The target is a CGNR zinc finger domain-containing protein from Actinomycetes, and the sequence used may represent only one domain of it. The site lies toward its N-terminus, where helices and adjoining loops form a hydrophobic patch bordered by charged residues. The binder is a nanobody, numbered sequentially along its chain and not by an antibody scheme. All structures and outcomes described here are computed, and none has been confirmed by experiment.

Target sequence: MTTPIEVMPVAELVDLVNRWGTLPSELDGRRPAAGDHPLRALADELHPVFAASDDGTRATLVTGLLKAAGVRPALADRGGALHDSWTVEDPDQSARASAALTLRHHLAEHPGRIGVCADQQCADVYVDASPAGRRRFCCITCQNRSRAAAFRRRKQMG

Starting nanobody: EVQLVESGGGLVQPGGSLRLSCAASGRTISTLAMAWYRQAPGKGRELVAGILYTIYKDYADSVKGRFTISRDNAKNTLYLQMNSLRPEDTAVYYCAAQEIPDFGGDIHDLINADYWGQGTLVTVSS

This is the structural model for those sequences.
């Protein structure tokens, strides 16, 4: 028996990684719960995709996640209309499959439009929806902290 | 401020099916951890099913394989599909919501949720 995959919105994926990921939570000053939680394990598998320096590496990582989950393409019939569908045989792989498909679809349509916050005190991931594609920070607070630090370094040089 | 309104309860014979709905207003349900609870007469409230994000769903052992939790973000509505109903499923069913937990939280941690509906009665009787 196969399980149809519900592909999550990319905004949910970002929230999952930042809220449950080891690096984002430790740098945010929160302590993760002891032991493994399935959402923490998934978040930590996903963070390297955002952290990768190029889309070639991202493609390799996402392909590996799809293979590990056993994702299969399918067609679904909903009232006589056929739709693309994705399935897994192991229901415990549904979350990994959903996340990998989300990243696959996003990167194919918006290459290079993900990253990890450039602030040194942050490891949050982001999606770059800006018109110019130049987002480098997860939020304005991190941007301001990074700019203040850079200004101080330039004053010391001059 | 989140308001939750359940519907879809009623009387059904054993082996039958019902679909409960929980319409949310005030906030987008995609920003919330949500669950269905039930309370049978003389018993405490117990978790039936919870959902966090699109992909993280958990079920009480007694309903696993028979009940399915889902949501429709466009309609801002949480659903509980109940199949193969049994007399022991008779209860008032409540929709609950709270902020998504930061870590270590499980859907079982929703018993003290910030927002609750008024409940909808499901009676399974021959």
């Amino acid at each position: 028996m196969t399980t149809p995959i519900e592909v999550m919105p990319v905004a949910e994926l970002v929230d999952l990684v930042n809220r449950w990921g080891t690096l984002p939570s430790e740098l945010d000053g929160r302590r993760p719960a002891a032991g493994d939680h399935p959402l923490r394990a998934l978040a930590d598998e996903l963070h390297p995709v955002f952290a990768a320096s190029d889309d070639g590496t991202r493609a390799t990582l996402v392909t590996g996640l799809l293979k590990a989950a056993g994702v299969r393409p399918a067609l679904a019939d909903r009232g006589g209309a056929l739709h693309d569908s994705w399935t897994v045989e192991d229901p415990d792989q549904s979350a990994r499959a959903s996340a990998a498909l989300t990243l696959r679809h996003h990167l194919a349509e918006h290459p290079g439009r993900i990253g990890v916050c450039a602030d040194q005190q942050c490891a949050d991931v982001y999606v770059d929806a800006s018109p110019a594609g130049r987002r480098r920070f997860c939020c304005i607070t991190c941007q301001n902290r990074s700019r203040a630090a850079a200004f101080r370094r330039r004053k010391q040089m001059g | 401020e989140v308001q939750l309104v359940e519907s879809g309860g009623g009387l059904v014979q054993p082996g039958g099916s019902l679909r409960l709905s929980c319409a949310a207003s005030g906030r987008t349900i995609s920003t919330l951890a949500m669950a269905w609870y039930r309370q049978a007469p003389g018993k405490g409230r117990e978790l039936v099913a919870g959902i966090l994000y699109t992909i993280y769903k958990d079920y009480a052992d007694s309903v696993k394989g028979r009940f399915t939790i889902s949501r429709d973000n466009a309609k801002n509505t949480l659903y509980l599909q109940m199949n193969s109903l049994r007399p022991e499923d008779t209860a008032v069913y409540y929709c609950a919501a709270q902020e998504i937990p930061d870590f270590g939280g499980d859907i079982h941690d929703l018993i003290n949720a910030d927002y609750w509906g008024q409940g909808t009665l499901v009676t399974v009787s021959s």

In the starting model, the binder's CDR2 loop covers the patch. Its Tyr53 lies against target Glu12, Asp15, Leu16, Trp20 and Leu39, its Ile55 against target Met8 and Ala95, and its Tyr56 against target His37, Pro38 and Leu39. CDR3 reaches target Arg19. Each design is made from, and compared with, the best one so far, called the reference, which is initially the starting nanobody.

The design Y53F/Y56D/K57V is predicted to be severely damaging. It removes the hydroxyl of Tyr53, a residue hydrogen-bonded to target Asp15, replaces the Tyr56 ring with a short acid, and eliminates the salt bridge from Lys57 to target Glu6. No reliable complex emerges, so any of these losses could be responsible.

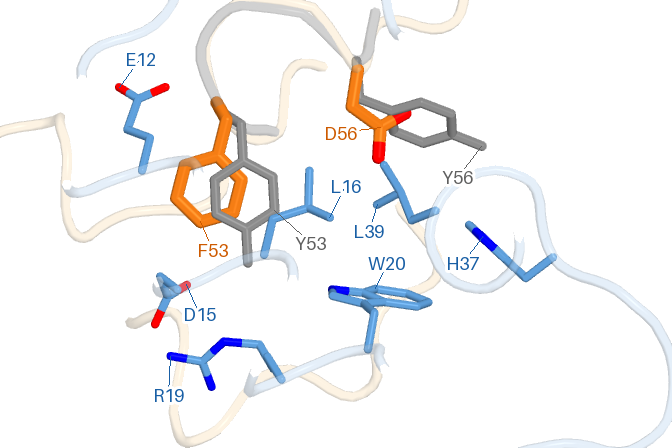
Y53F and Y56D are overlaid on the reference pose near target Asp15, Trp20, His37 and Leu39, with old side chains in gray, new ones in orange and target residues in blue. Dashes in these pictures mark polar contacts in a single prediction; the discussion ignores those that don't recur across predictions.

With T54G/I100L/P101D, predicted binding is stronger, and this design becomes the reference. Gly54 gives up the threonine's packing against target Glu6 and Met8 and its hydrogen bonds to target Glu12, which now meets binder Ser30 and Asn73. In CDR3, Leu100 retains the packing and backbone hydrogen bond to target Arg19. Whereas Pro101 only grazes that arginine, Asp101 takes over the salt bridge to it from binder Asp102, and binder Tyr53 gains a hydrogen bond to it as well. A better placed charge and a less crowded CDR2 are both plausible contributors.

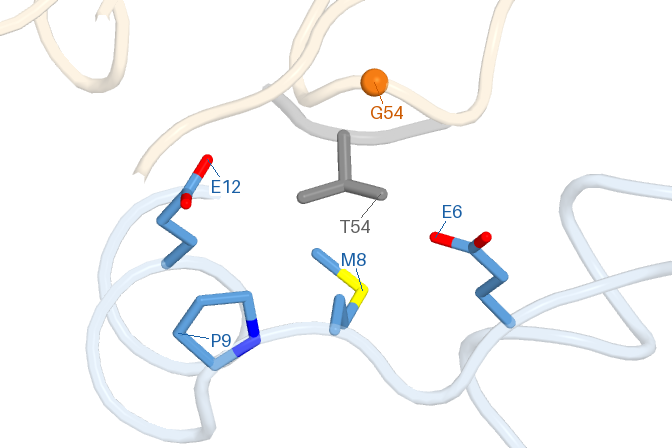
T54G is shown beside target Glu6, Met8, Pro9 and Glu12.

Computed binding goes down with L100I/D101S. Ile100 still rests on target Arg19 but lacks the backbone hydrogen bond, Ser101 hardly reaches the arginine, and binder Tyr53 loses its bond to it. Since isoleucine does make the backbone bond in the starting model, loss of the negative charge is the likelier cause, although the mutations are not tested separately.

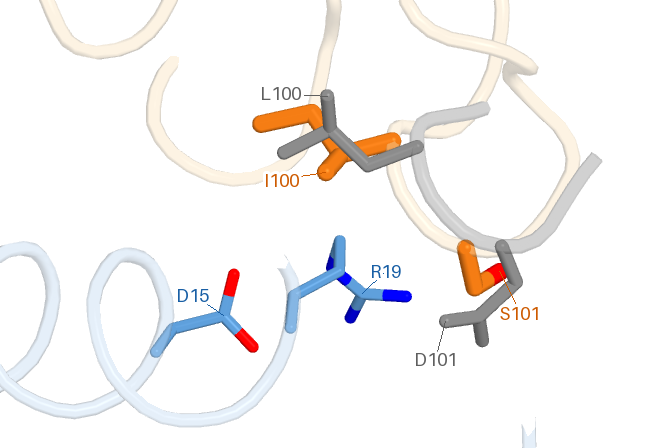
L100I and D101S are shown with target Asp15 and Arg19.

Y56S/L100Q is expected to be a much weaker binder. In the reference, Tyr56 covers target Pro38 and Leu39, while Leu100 lies along target Arg19. The variant cannot be placed with confidence, but both mutations trade nonpolar surface for polar groups, and serine is probably too short to reach across the target loop.

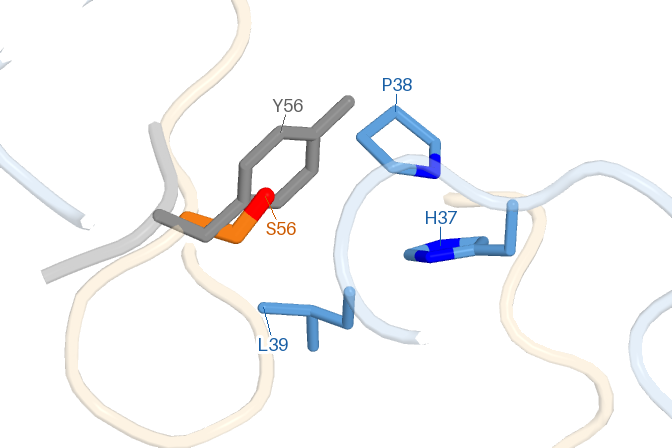
Y56S is superimposed on the reference pose beside target His37, Pro38 and Leu39.

The CDR3 pair E99D/I107F is predicted to be advantageous, and it joins the three earlier mutations in a new reference. Neither position touches the target consistently, before or after. Elsewhere, binder Leu52 gains packing against target Trp20, and binder Tyr53 reaches target Met8 while losing its hydrogen bond to target Arg19. A change in CDR3 conformation may let CDR2 settle differently, but the contacts offer no direct explanation.

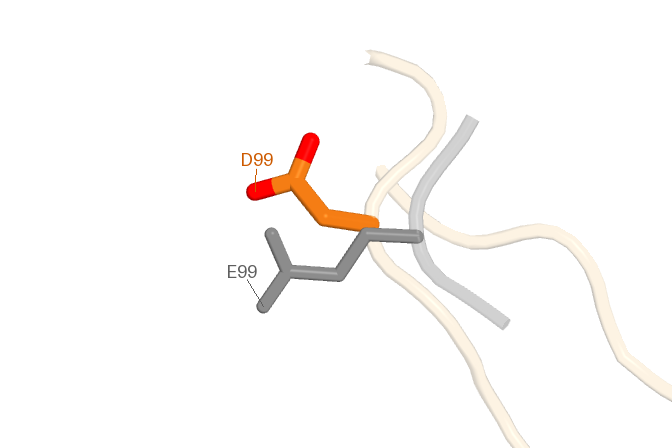
E99D is shown on the binder, with no target residue near enough to be drawn.

For I55H/Y56D/G105R, predicted affinity is far lower, and the model finds no dependable binding mode. In the reference, Ile55 sits among target Met8, Ala95 and Ser98, Tyr56 covers the target loop from His37 to Leu39, and the Gly105 backbone hydrogen-bonds to target His37. Polar or charged groups probably suit the two packing positions poorly, and arginine may crowd the close backbone approach that glycine permits.

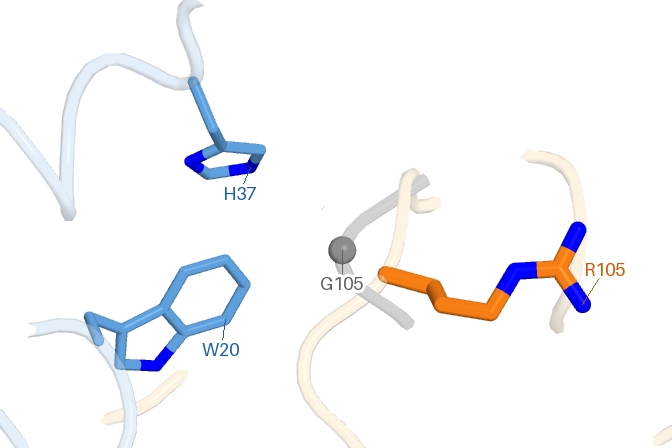
G105R is laid onto the reference pose near target Trp20 and His37.

L52F/Y56L/G105N makes predicted binding much weaker. The original residues contact target Trp20, the target His37 to Leu39 loop and target His37, respectively, whereas the contacts of their replacements are uncertain. Both CDR2 mutations remain hydrophobic, so shape may matter as well as hydrophobicity, although losing the flexible glycine could also account for the result.

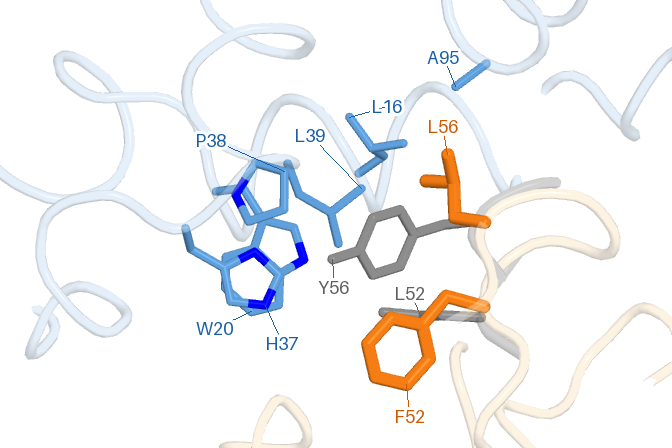
Y56L and L52F appear with target Leu16, Trp20, His37, Pro38, Leu39 and Ala95.

I55L/Y56F is expected to be a weaker binder than the reference. Leu55 keeps target Met8 and Ala95 but no longer reaches Ser98, and Phe56 keeps target Pro38 and Leu39 but not His37. Each conservative change thus trims one edge of a packing surface, suggesting that the branching of isoleucine, the hydroxyl of tyrosine, or both contribute to the fit.

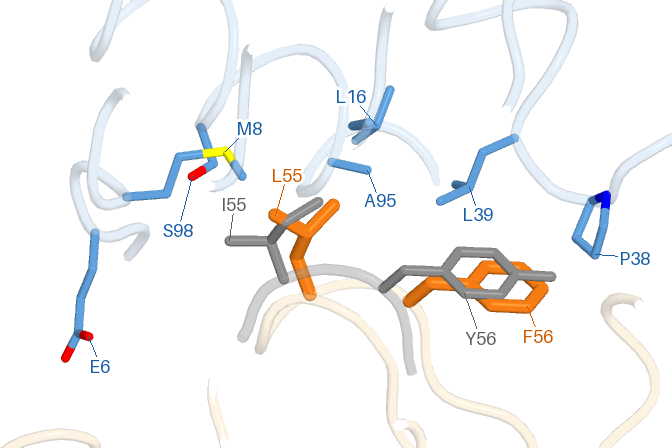
I55L and Y56F are shown among target Met8, Pro38, Leu39, Ala95 and Ser98.

With Y56L/L100W, computed binding goes down sharply. Leu56 holds target Pro38 and Leu39 but loses His37, and Trp100 lies against target Glu12 and Asp15, where leucine lies against Arg19. The binder's framework residues Arg71 and Asn73 gain polar contacts with target Glu6, while its Leu52, Tyr53 and Ile55 lose target Trp20, Met8 and Ser98, respectively. The nanobody appears to shift, perhaps to accommodate the indole, and the new polar contacts do not seem to repay the lost packing.

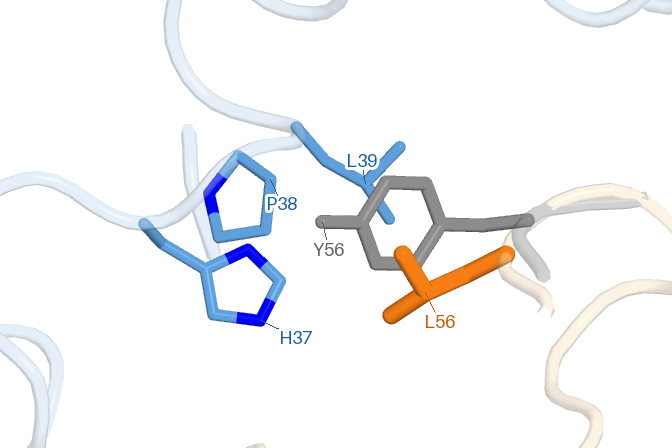
Y56L is shown against target His37, Pro38 and Leu39.

Y53R/Y56T is predicted to be highly damaging and yields no well-defined complex. Tyr53 of the reference is surrounded by target Met8, Glu12, Asp15, Leu16, Trp20 and Leu39, with hydrogen bonds to Asp15 and Trp20. Arginine could in principle pair with the nearby acids, but it is probably a poor substitute for a ring among the hydrophobic residues. Thr56 removes the other CDR2 ring at the same time.

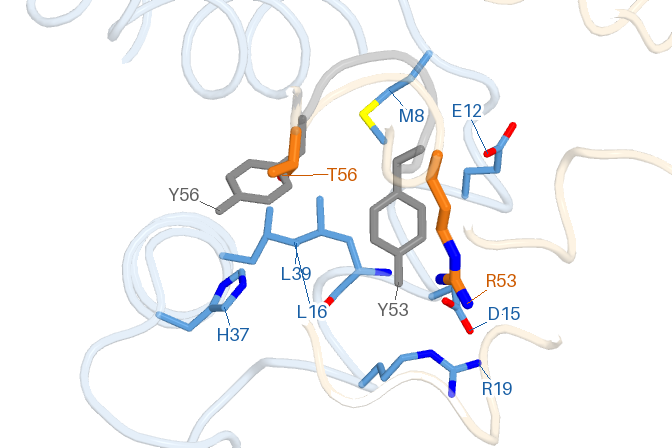
Y53R and Y56T are overlaid on the reference pose with target Met8, Glu12, Asp15, Leu16, His37 and Leu39.

Predicted affinity is much lower for G54S/Y56E/D101S. Unlike glycine, which only skims target Glu6, Ser54 hydrogen-bonds to target Glu12, but binder Ser30 loses that glutamate and binder Tyr53 loses target Met8. Glu56 retains only Leu39 of the target loop, and Ser101 cannot form the salt bridge to target Arg19. Whatever the added hydrogen bonds contribute, they apparently fail to offset these losses.

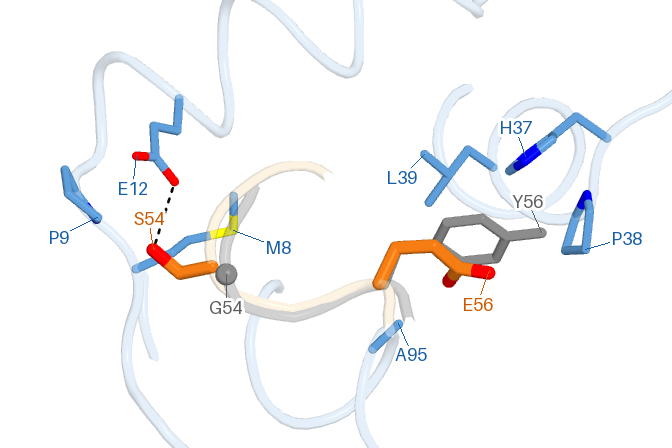
Y56E and G54S appear with target Met8, Glu12, His37, Pro38 and Leu39.

S30R/Y53D/I55P is expected to be a far weaker binder, and its position on the target is unresolved. Asp53 would replace a broadly packed ring with a negative charge near target Glu12 and Asp15. Pro55 would constrain the CDR2 backbone and remove the side chain that meets target Met8, Ala95 and Ser98. The effect of arginine in CDR1, where Ser30 touches target Glu12, cannot be separated from these.

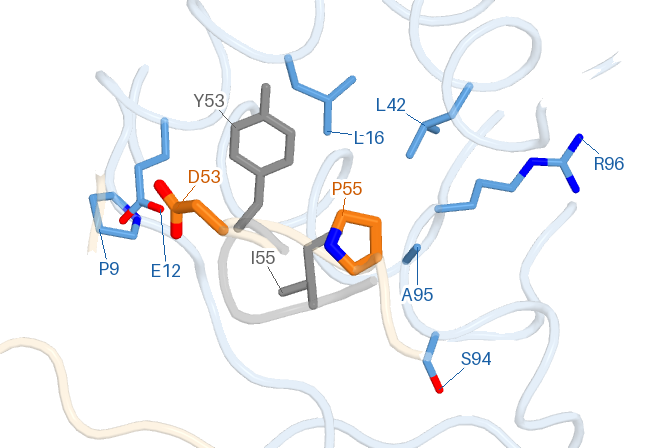
Y53D and I55P are superimposed on the reference pose near target Pro9, Glu12, Leu16 and Ala95.

For Y53K/L100D/G105Y, predicted binding is much weaker, with no trustworthy arrangement of the two chains. Lysine lacks the flat surface that Tyr53 presents to the patch, and Tyr105 adds bulk where the binder backbone meets target His37. Asp100 might attract target Arg19, but it sacrifices the leucine's nonpolar contact with that residue and does not rescue the combination.

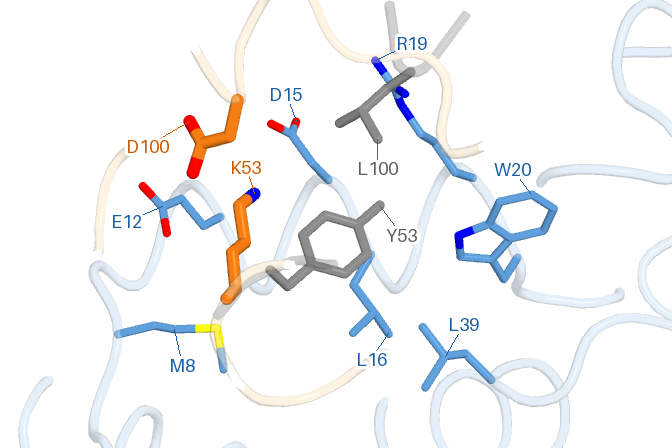
Y53K and L100D are shown with target Glu12, Asp15, Leu16, Arg19 and Trp20.

Computed binding goes down steeply with T31D/G54T. Binder position 31 has no persistent target contact in either form. Thr54 recovers its packing against target Glu6 and its hydrogen bonds to target Glu12, yet binder Ser30, Tyr53 and Tyr56 lose target Glu12, Met8 and His37, respectively. The first two losses also accompany Ser54, which suggests that a side chain here keeps its neighbors from seating fully. An effect of the Asp31 charge near this acidic surface cannot be excluded.

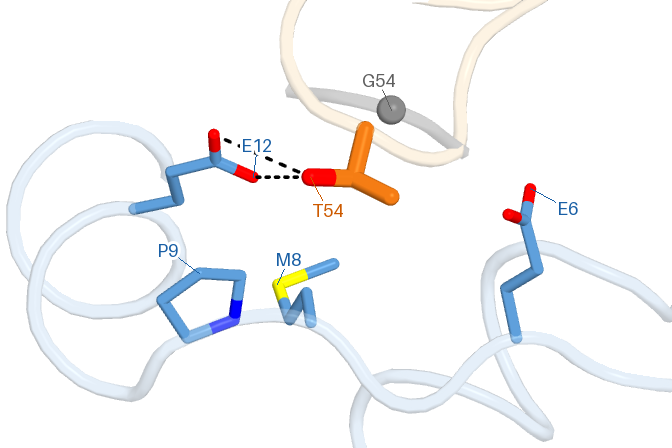
G54T is shown next to target Glu6, Met8, Pro9 and Glu12.

L52F/I55L is predicted to be strongly damaging, and no convincing complex is obtained. Leu55 is compatible with a bound model in I55L/Y56F, where it still meets target Met8 and Ala95. Suspicion therefore falls on Phe52, whose ring may be too large for the space leucine occupies against target Trp20, though no design tests it alone.

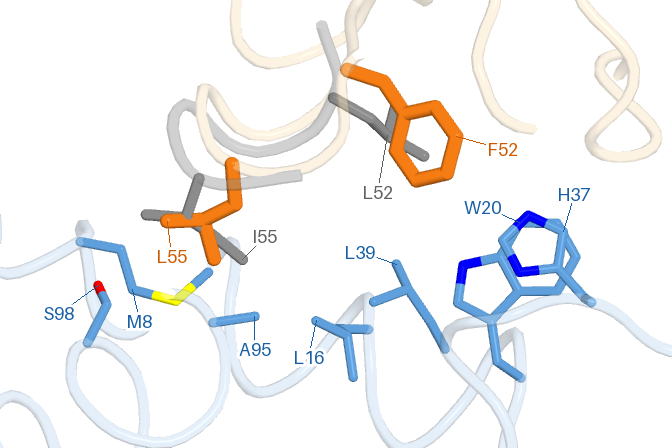
I55L and L52F appear among target Met8, Trp20, Leu39, Ala95 and Ser98.

With Y53I/Y56F/G104A, predicted affinity is far lower and the binding mode is undetermined. Isoleucine can reproduce neither the reach of Tyr53 nor its hydrogen bonds to target Asp15 and Trp20. Phe56 removes a hydroxyl beside the target loop, and Ala104 adds a methyl group where glycine just brushes target Trp20. Given how extensively Tyr53 is engaged, its loss is the most plausible main cause.

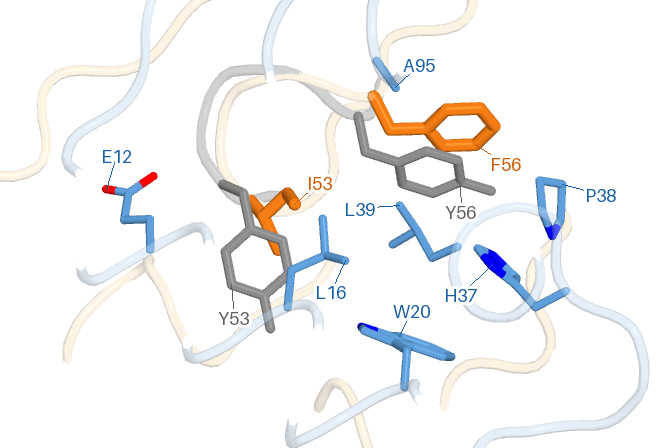
Y53I and Y56F are shown with target Glu12, Leu16, Trp20, His37, Pro38 and Leu39.

L52T/Y56F/G105I is expected to be a much weaker binder. Thr52 no longer holds target Trp20, Phe56 exchanges target His37 and Pro38 for Ala95 while keeping Leu39, and Ile105 leans on target Pro38. The backbone hydrogen bond to target His37 passes from binder position 105 to Phe103. Binder Tyr53 also loses target Met8 and Trp20, and binder Ile55 loses target Ala95, so the rearrangement seems to come at the expense of the central packing.

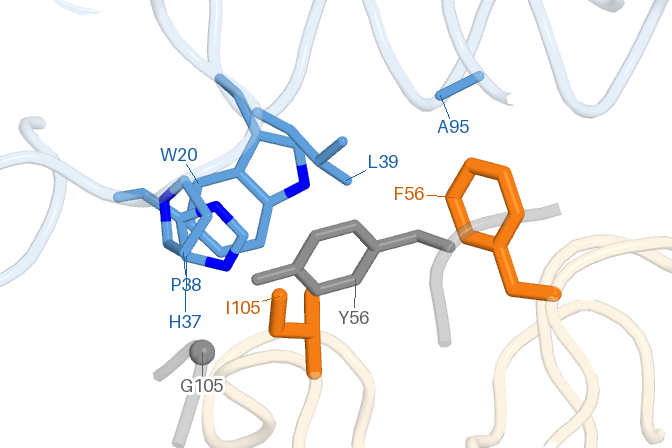
Y56F and G105I appear beside target Trp20, His37, Pro38, Leu39 and Ala95.

Predicted binding is far weaker for G54R/Y56G/G105I, which cannot be positioned reliably. Arginine introduces a long side chain where glycine scarcely meets target Glu6, Gly56 removes the ring covering target His37, Pro38 and Leu39, and isoleucine replaces the glycine bonded to target His37. The design probably adds bulk where space is limited and removes it where packing is needed.

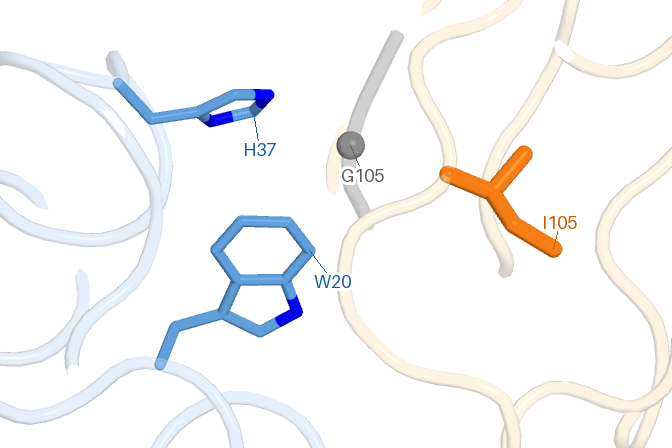
G105I is laid onto the reference pose beside target Trp20 and His37.

The best design overall carries T54G/E99D/I100L/P101D/I107F. Its predicted binding is far stronger than that of the starting nanobody, although its interface is modelled with only moderate confidence.

Final nanobody: EVQLVESGGGLVQPGGSLRLSCAASGRTISTLAMAWYRQAPGKGRELVAGILYGIYKDYADSVKGRFTISRDNAKNTLYLQMNSLRPEDTAVYYCAAQDLDDFGGDFHDLINADYWGQGTLVTVSS

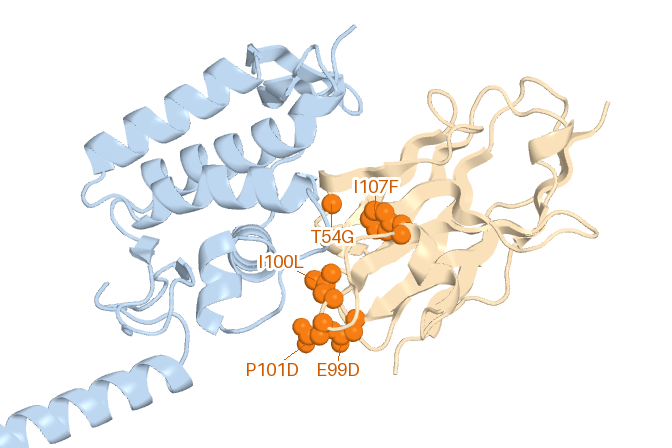
The whole final complex is shown with the target in pale blue, the binder in pale orange and the side chains that differ from the start as orange spheres.

The predictions favor a binder that covers the hydrophobic patch with a closely fitted CDR2. Tyr53 supplies a ring for the center and hydrogen bonds to target Asp15 and Trp20, while Tyr56 supplies another for target His37, Pro38 and Leu39. Medium-sized aliphatic residues complete the surface, with Leu52 against target Trp20 and Ile55 against target Met8, Ala95 and Ser98. At the rim, target Arg19 is best met by leucine at binder position 100 and an acid at 101, and target Glu12 by binder Ser30, Arg71 and Asn73. Glycine is favored at binder positions 54 and 105, and the binder's Asp99 and Phe107 are favored as a pair, presumably for indirect reasons.

Because every design combines mutations, these preferences remain inferences. The predictions argue against replacing either CDR2 tyrosine, particularly with small or charged residues, against large rings at binder positions 52 and 100, and against adding hydrogen bonds at position 54 at the cost of the surrounding packing.